# Fitting a nanobody to a Campylobacter monooxygenase

A surface built from both helix and strand poses two chemical problems at once. Helices present side chains, whose nonpolar faces must be covered by groups of matching shape, while an exposed strand offers backbone groups that need precisely placed hydrogen-bond partners. The antibiotic biosynthesis monooxygenase from Campylobacter presents such a surface, and the binder here is a nanobody (VHH). All structures and binding outcomes below come from computational prediction, and none has been measured in an assay.

Target sequence: MIVVMNKFNIKNEFVDEFIERWKNRNSYLSSVDGFVEFHLLKASPETNYCVVSSFVKWQNFKSFENWTKSNEFKKAHANAGETAHMHFKNANLEIYEVVI

Starting nanobody: QVQLVESGGGLVQAGGSLRLSCAASGRTLTIRYYGWFRQAQGKEREFVATIFRGDGSTYYTNSVKGRFTISRDDATNTVYLQMNSLKPEDTAIYYCAALRGFLPSPEMDEDWFNYWGQGTQVTVSS

Computed backbone of the complex, before any changes:
């Protein structure tokens, strides 16, 4: 099992709007083979930005890779440019193995 | 840490071809995009091409469409830029870049890329 975290650095004035867009998104994840669970996480704010991170647990790395190859992934990310102005700096993707 | 090393640059006559390579090493599993940028002397660095590691979809700046092809070999973790029908205006330093994550936009702003190679010179003589 793995966890994939996509950590976004969101300008403080856009944090609530960014989270609201995630709440209202068309999610394709629950039907994807090897998907386990999803959370959206929010850190304490920094001076100019707040970290908002997706947390997705997958059965294995292959399942995550297959999702990124799918047309459904591409559709889910088609409107990502609409939020480009909300980002303070580039996102940071992290991958963890679940060891317990 | 990710390291990117470009190779394959050089001098070529107009109308000729070159293939650039970018060897990626280190913790590359989180890299979802690779790209090529270029900087001509006295100009700003500009986007050339990107490839998404997931489905292999590609995007090109208009001035290189139909002449340049970005590709990636999964087995060797190497990114290529095949440059055909080269013109003197293609003369630049070419940089390989890598991004840890997913882009918010199909336009490939260099500020989104986490890792950069040192560049390789391409010179197209008339």
């Amino acid at each position: 099992m793995i966890v994939v975290m996509n950590k976004f650095n969101i300008k403080n004035e856009f944090v609530d709007e960014f989270i609201e867009r995630w709440k209202n998104r068309n999610s394709y994840l629950s039907s994807v083979d090897g998907f386990v669970e999803f959370h959206l996480l929010k850190a304490s704010p920094e001076t100019n930005y707040c970290v908002v991170s997706s947390f997705v647990k997958w059965q294995n790395f292959k399942s995550f890779e297959n999702w990124t190859k799918s047309n459904e992934f591409k559709k889910a990310h088609a409107n990502a440019g609409e939020t480009a102005h909300m980002h303070f700096k580039n996102a940071n993707l992290e991958i963890y193995e679940v060891v317990i | 840490q990710v390291q990117l090393v470009e190779s394959g640059g050089g001098l070529v006559q107009a109308g000729g071809s070159l293939r650039l390579s970018c060897a990626a090493s280190g913790r590359t599993l989180t890299i979802r995009y690779y790209g090529w940028f270029r900087q001509a002397q006295g100009k700003e660095r500009e986007f050339v091409a990107t490839i998404f590691r997931g489905d292999g979809s590609t995007y090109y700046t208009n001035s290189v469409k139909g002449r340049f092809t970005i590709s990636r070999d999964d087995a060797t973790n190497t990114v290529y830029l095949q440059m055909n029908s080269l013109k003197p205006e293609d003369t630049a330093i070419y940089y390989c870049a890598a991004l840890r994550g997913f882009l918010p936009s199909p336009e490939m702003d260099e500020d989104w890329f986490n890792y950069w190679g040192q560049g390789t010179q391409v010179t197209v003589s008339s």

Residues are numbered sequentially along each chain, not by an antibody scheme. Each round edits the parent sequence, meaning the best design so far. Edited residues always belong to the binder, and the residues they contact belong to the target.

## Round 1

The edits are leucine 29 to arginine in CDR1 and, in CDR3, arginine 100 to serine, phenylalanine 102 to leucine and serine 105 to phenylalanine. Leu29 rests on target Phe61, Arg100 hydrogen-bonds to Asn92 and the Leu93 backbone, Phe102 lies against Phe64, Thr68, Phe73 and Leu93, and Ser105 grazes Ala80 and Gly81.

The variant is predicted to bind far more avidly, and becomes the parent sequence. Arg29 reaches Ile95 as well as Phe61, and Ser100 bonds to the Leu93 backbone through both its main chain and its hydroxyl. Leu102 gains Trp67 and a backbone hydrogen bond to Asn6, Phe105 covers Gly81 and Ala84, and binder Asn114 now bonds to the Ala91 backbone. Better nonpolar fit and strand bonding plausibly both contribute, though no edit is isolated.

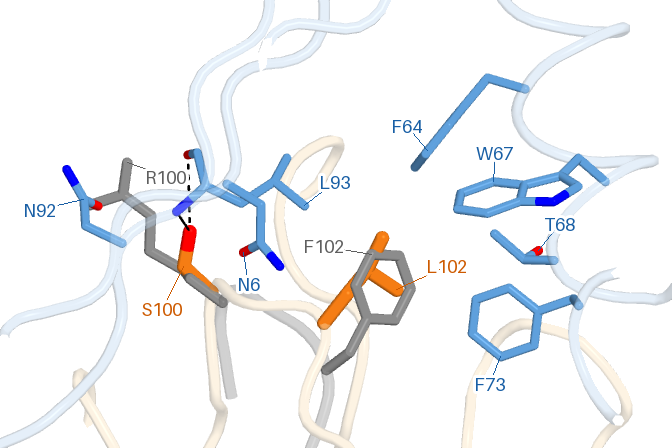
Phenylalanine 102 to leucine and arginine 100 to serine near target Asn6, Trp67, Phe73 and Leu93, with old side chains gray, new ones orange and target residues blue. These views use one predicted model apiece and draw its polar contacts as dashes; the description keeps to bonds found in a majority of the models.

## Round 2

This round changes phenylalanine 52 to tyrosine, serine 100 to tyrosine, proline 104 to leucine and aspartate 111 to threonine. Phe52, in CDR2, touches target Phe73, Ser100 bonds to Leu93, Pro104 meets Ala80, and Asp111 brushes Asn90.

Carrying these edits, the nanobody is expected to be a much weaker binder, and the parent stays. No reliable complex emerges, so the cause is uncertain, although three enlarged side chains could crowd the interface.

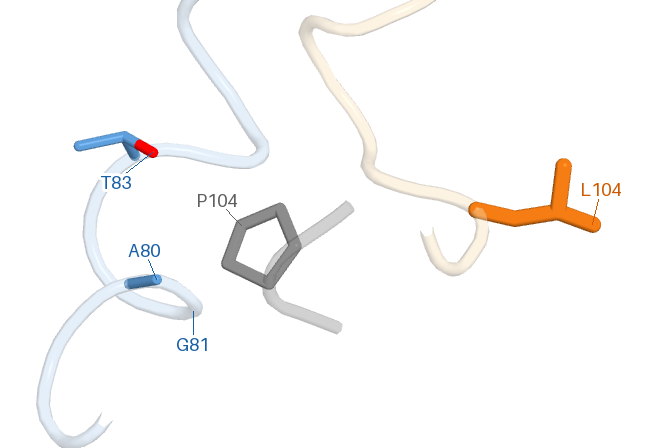
Proline 104 to leucine, with the variant laid onto the earlier design's pose, near target Ala80, Gly81 and Thr83.

## Round 3

The edits are arginine 32 to methionine and aspartate 55 to tyrosine. Arg32 lies against target Phe64 and Leu93, while Asp55 forms a salt bridge with target Lys74.

The binder is predicted to outperform the parent sequence and replaces it. Met32 keeps Phe64 and removes a charge from nonpolar surroundings. Tyr55 spreads over Lys69, Phe73 and Lys74, and its backbone bonds to that of Thr68. Covering the ring and the lysines' hydrocarbon stems apparently repays the lost salt bridge, though Met32 may share the credit. The gain comes despite binder Asp74 now lying near the like-charged target Glu65.

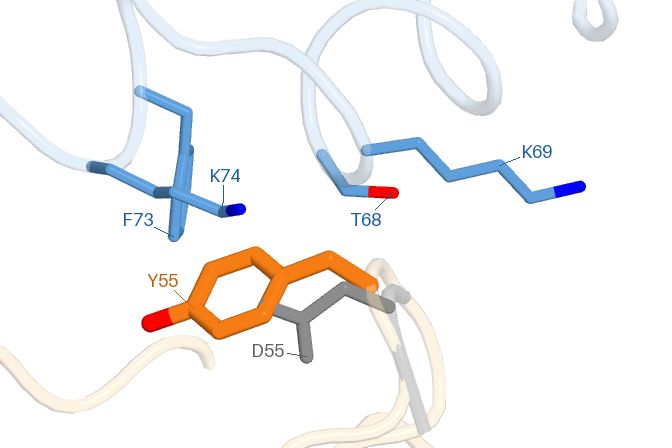
Aspartate 55 to tyrosine beside target Thr68, Lys69, Phe73 and Lys74.

## Round 4

Here the edits are arginine 29 to leucine, tyrosine 55 to phenylalanine, leucine 102 to serine and asparagine 114 to leucine. Arg29 touches target Phe61, Tyr55 covers Lys69, Phe73 and Lys74, Leu102 sits among Phe64, Trp67, Phe73 and Leu93, and Asn114 bonds to Ala91.

The variant is expected to bind far less avidly and is dropped. Its placement is too uncertain to read contacts, but serine cannot fill leucine's space, and leucine cannot make asparagine's side-chain hydrogen bond.

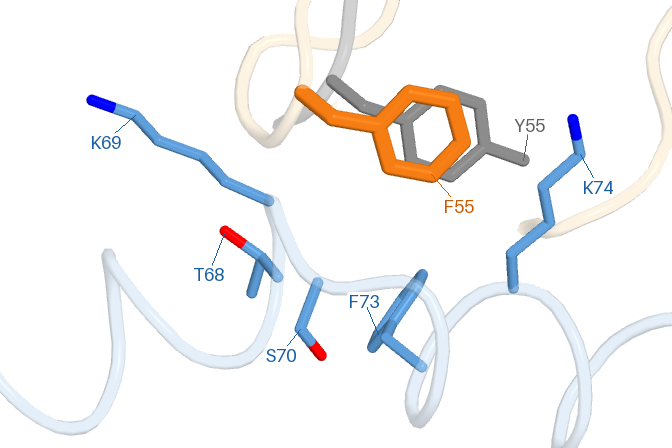
Tyrosine 55 to phenylalanine near target Lys69, Phe73 and Lys74.

## Round 5

The edits are tyrosine 55 to lysine, serine 100 to alanine, glycine 101 to arginine and phenylalanine 113 to valine. Tyr55 lies between target lysines, Ser100 bonds to the Asn92 and Leu93 backbone, Gly101 skims Asn6, Ala91 and Leu93, and Phe113 has no lasting contact.

With these edits the nanobody is modelled as a much weaker binder, so the parent stands. No dependable binding geometry is found. Lys55 could repel the target lysines, and Arg101 may lack room.

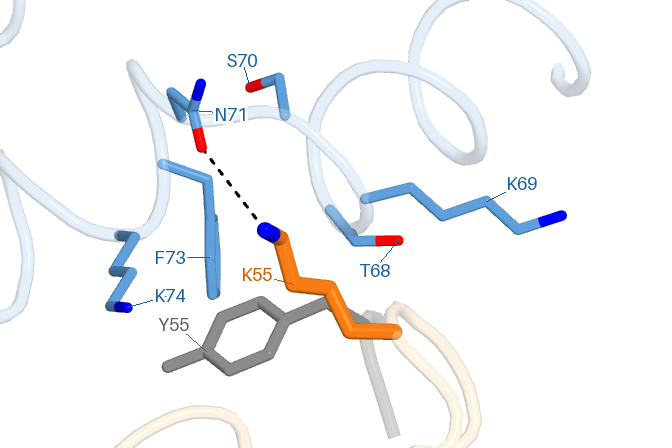
Tyrosine 55 to lysine near target Lys69, Phe73 and Lys74.

## Round 6

This round changes arginine 29 to asparagine and glycine 54 to threonine. Arg29 rests on target Phe61, and Gly54 lightly touches Thr68 and Lys69.

The binder is predicted to underperform the parent by a wide margin and is set aside. The shorter Asn29 hardly reaches Phe61. Thr54 meets Thr68 and Lys69 and hydrogen-bonds to Thr68, but binder Tyr55 loses its backbone bond there. The new contacts may come at the cost of a better loop position.

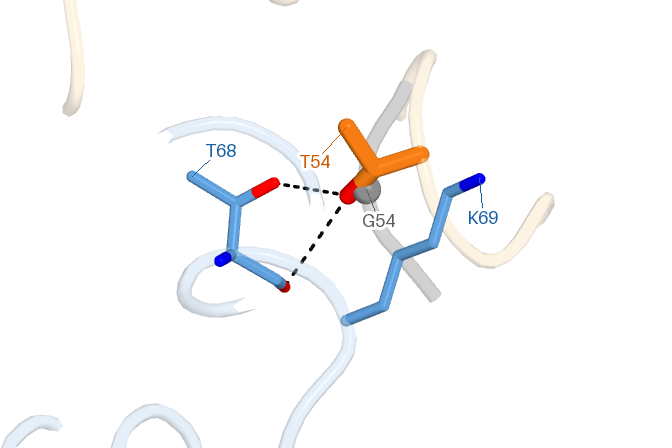
Glycine 54 to threonine beside target Thr68 and Lys69.

## Round 7

The edits are threonine 30 to tyrosine and proline 104 to tyrosine. Thr30 lies against target Leu93 and Ile95, and Pro104 against Phe8.

The variant is predicted to bind far less avidly, and the parent is kept. Tyr30 meets Glu94 and Ile95, and the two tyrosines make hydrogen bonds to the backbone of Ile95 and Gly81. However, binder Ser100 loses its hydroxyl bond to Leu93, and Leu102 leaves Trp67, suggesting that the added bulk displaces CDR3.

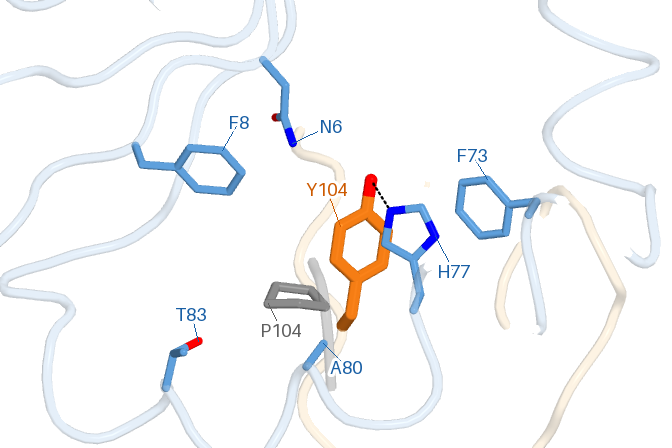
Proline 104 to tyrosine near target Phe8, His77, Ala80 and Thr83.

## Round 8

The edits are glycine 54 to histidine and leucine 99 to phenylalanine. Gly54 grazes target Thr68 and Lys69, while Leu99 makes no persistent contact.

So edited, the nanobody is expected to be a much weaker binder and is not retained. His54 meets Glu65 and Lys69 and bonds to Thr68, and Phe99 reaches Ala91. Binder Tyr55 loses both its backbone bond and Phe73, so a side chain at 54 again seems to unseat its neighbor.

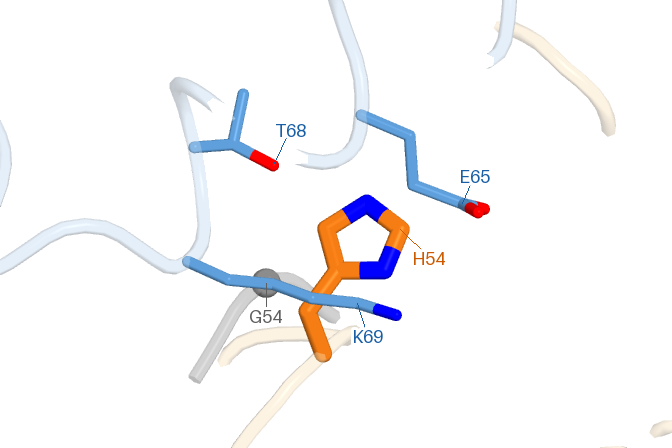
Glycine 54 to histidine near target Glu65, Thr68 and Lys69.

## Round 9

This round changes serine 100 to arginine and glycine 101 to alanine. Ser100 bonds to the backbone of target Asn92 and Leu93, and Gly101 skims Asn6, Ala91 and Leu93.

The binder is predicted to perform like the parent sequence, which remains in place. Arg100 keeps the main-chain bond to Leu93 and hydrogen-bonds to Asn92, while Ala101 touches Ala91 and binder Leu102 slips off Trp67. Position 100 evidently accepts a long side chain when strand bonding survives.

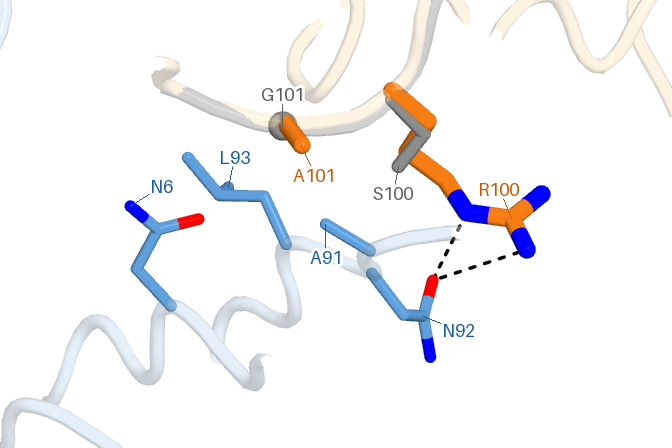
Serine 100 to arginine and glycine 101 to alanine near target Ala91, Asn92 and Leu93.

## Round 10

The edits are glycine 54 to leucine and proline 104 to valine. Gly54 sits near target Thr68 and Lys69, and Pro104 touches Phe8.

The variant is expected to bind far less avidly and is discarded. No trustworthy complex is obtained. Crowding by either branched side chain is possible, but contacts cannot settle the matter.

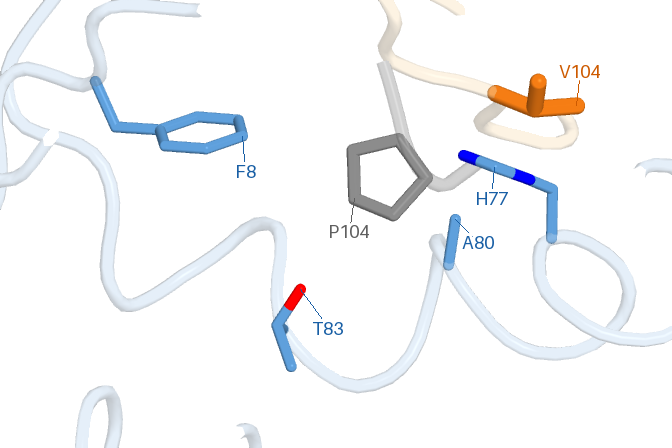
Proline 104 to valine near target Phe8, His77 and Ala80.

## Round 11

The edits are proline 104 to glycine and glutamate 107 to proline. Pro104 rests on target Phe8, whereas Glu107 has no stable contact.

Carrying this pair, the nanobody is modelled as a stronger binder, and it becomes the parent sequence. Gly104 only brushes His77 and Ala80, and Pro107 stays clear of the target, so their own contacts do not explain the gain. Moving the rigid proline along CDR3 may favor the bound loop shape.

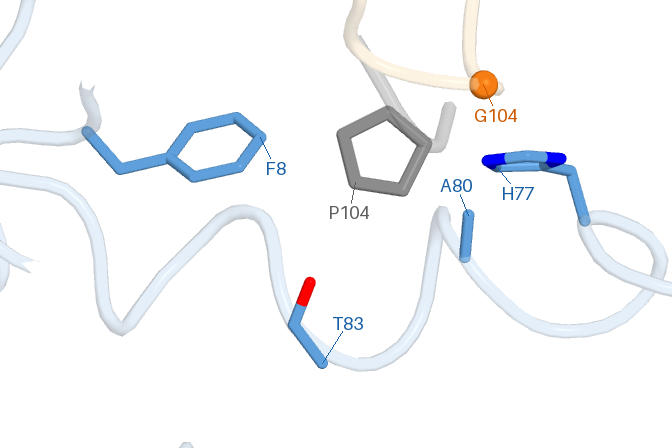
Proline 104 to glycine near target Phe8, His77 and Ala80.

## Round 12

This round changes phenylalanine 52 to methionine, serine 100 to phenylalanine, leucine 102 to lysine and phenylalanine 113 to leucine. Phe52 covers target Thr68 and Phe73, Ser100 pairs with the strand, Leu102 meets Trp67 and Phe73, and Phe113 has no steady partner.

The binder is predicted to fall far short of the parent, which is kept. The complex cannot be placed with confidence. Burying a lysine charge among aromatic rings is one plausible penalty.

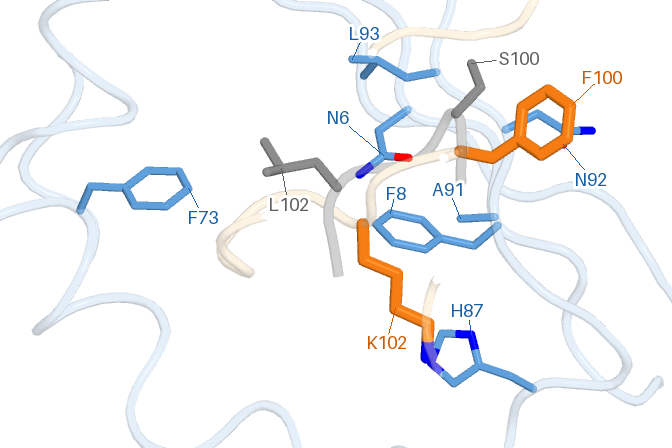
Leucine 102 to lysine and serine 100 to phenylalanine near target Asn6, Phe73, Asn92 and Leu93.

## Round 13

The edits are glycine 54 to valine, tyrosine 55 to methionine, leucine 102 to methionine and phenylalanine 105 to leucine. Gly54 and Tyr55 face target Thr68 and Lys69, Leu102 meets Trp67 and Phe73, and Phe105 spans Ala80, Gly81 and Ala84.

The variant is computed to bind far less avidly and goes no further. Val54 touches Thr68, but Met55 lacks the backbone bond and the Lys69 contact. Met102 trades Trp67 for Phe64 and Leu93, and Leu105 retains only Ala84. Every replacement is nonpolar, so shape appears to matter as well as hydrophobicity.

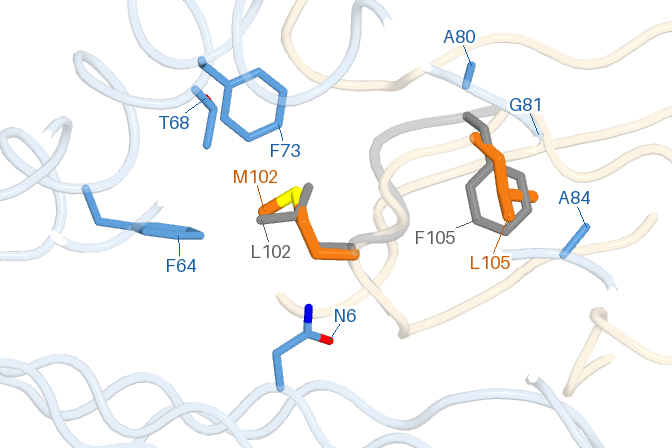
Leucine 102 to methionine and phenylalanine 105 to leucine near target Phe64, Phe73, Gly81 and Ala84.

## Round 14

The edits are arginine 29 to leucine, threonine 30 to asparagine, methionine 32 to proline and phenylalanine 113 to tyrosine. The three CDR1 residues together cover target Phe61, Phe64, Leu93 and Ile95, while Phe113 makes no regular contact.

With these edits the nanobody is expected to be a weaker binder, and the parent holds. Leu29 keeps Phe61 but loses Ile95, Asn30 bonds to the Leu93 backbone, Pro32 exchanges Phe64 for Leu93, and Tyr113 grazes Asn90. Binder Tyr55 also loses its backbone bond, hinting that the disturbance spreads to CDR2.

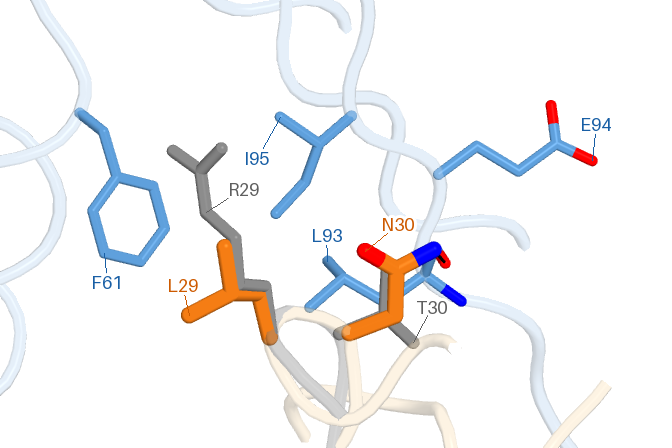
Threonine 30 to asparagine and arginine 29 to leucine near target Phe61, Leu93 and Ile95.

## Round 15

This round changes leucine 102 to serine and glycine 104 to asparagine. Leu102 lies against target Trp67 and Phe73, and Gly104 skims His77 and Ala80.

The binder is predicted to underperform the parent greatly and is dropped. Ser102 preserves the backbone bond to Asn6 but leaves both rings. Asn104 bonds to His77 and Gly81, while binder Asp109 loses a salt bridge to Lys89. The added hydrogen bonds apparently cannot repay these losses.

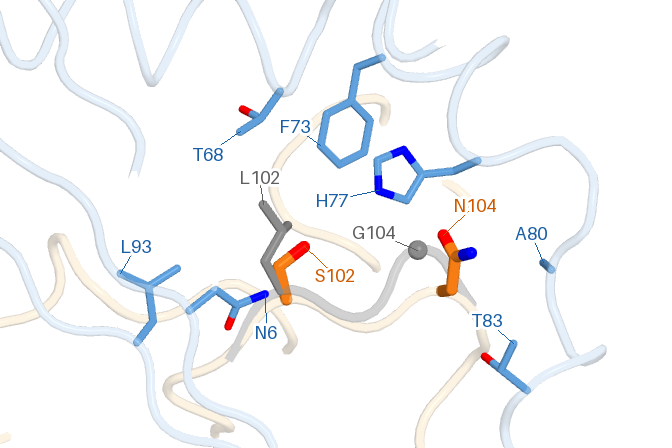
Leucine 102 to serine and glycine 104 to asparagine near target Asn6, Phe73 and His77.

## Round 16

The edits are arginine 29 to methionine and glycine 104 to valine. Arg29 spans target Phe61 and Ile95, and Gly104 lies near His77 and Ala80.

The variant is predicted to bind less avidly, leaving the parent unchanged. Met29 holds only Phe61. Val104 presses against His77 and Ala80, but binder Phe105 loses Gly81, perhaps because valine props the loop away from the helix.

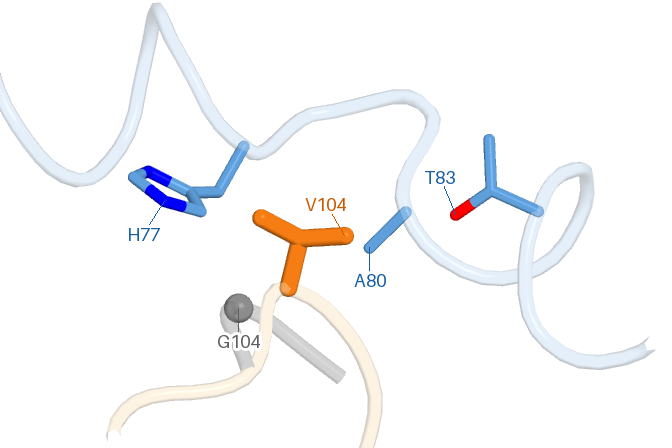
Glycine 104 to valine beside target His77, Ala80 and Thr83.

## Round 17

The edits are arginine 53 to serine, glycine 54 to arginine, phenylalanine 105 to serine and tryptophan 112 to phenylalanine. Arg53 brushes target Phe61 and Glu65, Gly54 grazes Thr68 and Lys69, Phe105 covers Ala80, Gly81 and Ala84, and Trp112 meets His87, Lys89 and Asn90.

Carrying these edits, the nanobody is modelled as a much weaker binder and is set aside. Phe112 keeps tryptophan's partners, but Ser53 loses contact and Ser105 scarcely reaches the helix. Arg54 meets Thr68 and Lys69, while binder Tyr55 and Ser100 each lose a hydrogen bond. Positions 54 and 105 are the likeliest causes.

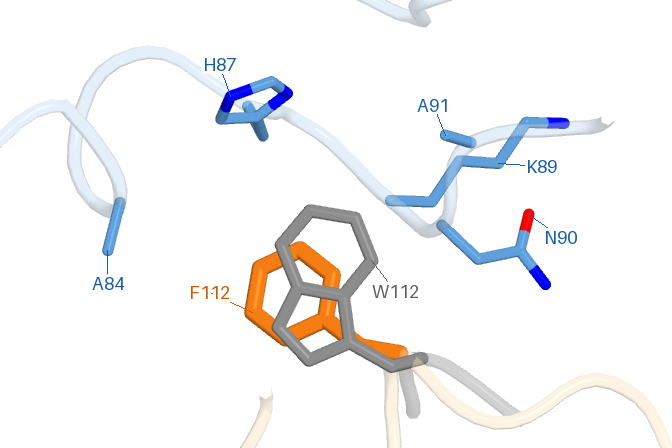
Tryptophan 112 to phenylalanine near target His87, Lys89 and Asn90.

## Round 18

This round changes threonine 30 to proline, serine 100 to proline, aspartate 111 to glycine and asparagine 114 to arginine. Thr30 touches target Leu93 and Ile95, Asp111 meets Lys89, and Ser100 and Asn114 bond to the strand from Ala91 to Leu93.

The binder is predicted to underperform the parent, which is retained. Pro30 meets Phe61 and Ile95, but the other new residues make only glancing contact. Pro100, having neither a backbone NH nor a hydroxyl, loses serine's bonds, and Arg114 loses Ala91. A new backbone bond from binder Gly101 to Ala91 seems only partial compensation.

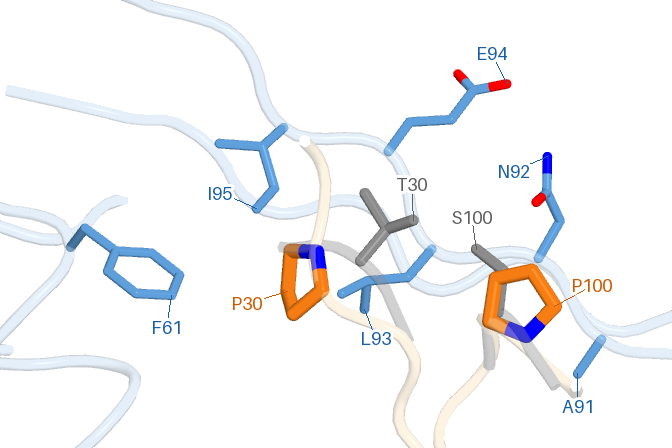
Threonine 30 to proline and serine 100 to proline near target Phe61, Asn92, Leu93 and Ile95.

## What the target wants from a binder

The best design carries the edits of rounds 1, 3 and 11. It has a confidently modelled interface and is predicted to bind far better than the starting nanobody.

Final nanobody: QVQLVESGGGLVQAGGSLRLSCAASGRTRTIMYYGWFRQAQGKEREFVATIFRGYGSTYYTNSVKGRFTISRDDATNTVYLQMNSLKPEDTAIYYCAALSGLLGFPPMDEDWFNYWGQGTQVTVSS

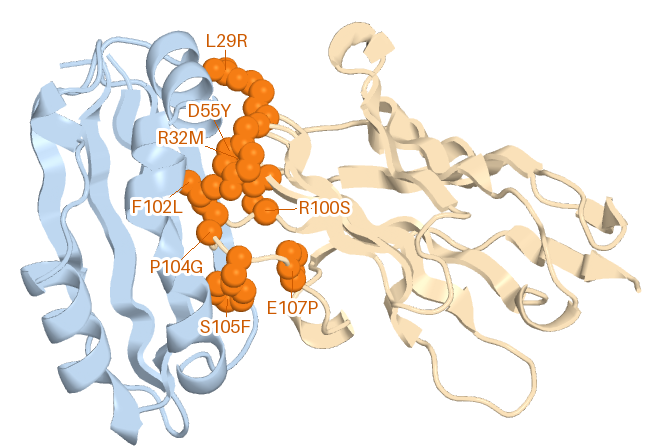
The final complex, with the target pale blue, the binder pale orange and side chains that differ from the start as orange spheres.

Because edits always come in groups, preferences at single positions are inferences. On the helices, the predictions favor well-fitted nonpolar cover: binder Leu102 against target Trp67 and Phe73, Met32 against Phe64, Phe52 and Tyr55 around Phe73, and the flat ring of Phe105 over Ala80, Gly81 and Ala84. The long binder Arg29 suits the span from Phe61 to Ile95.

Along the strand, they favor hydrogen bonding to the target backbone, from serine or arginine at binder position 100 and from Asn114. Binder Asp109 and Trp112 add charge pairing and aromatic contact around target Lys89.

They also favor glycine at binder positions 54 and 104, the latter together with Pro107. They disfavor side chains at 54, a polar or charged residue at 102, an aromatic residue or proline at 100, and new contacts that pull a neighboring residue off the target.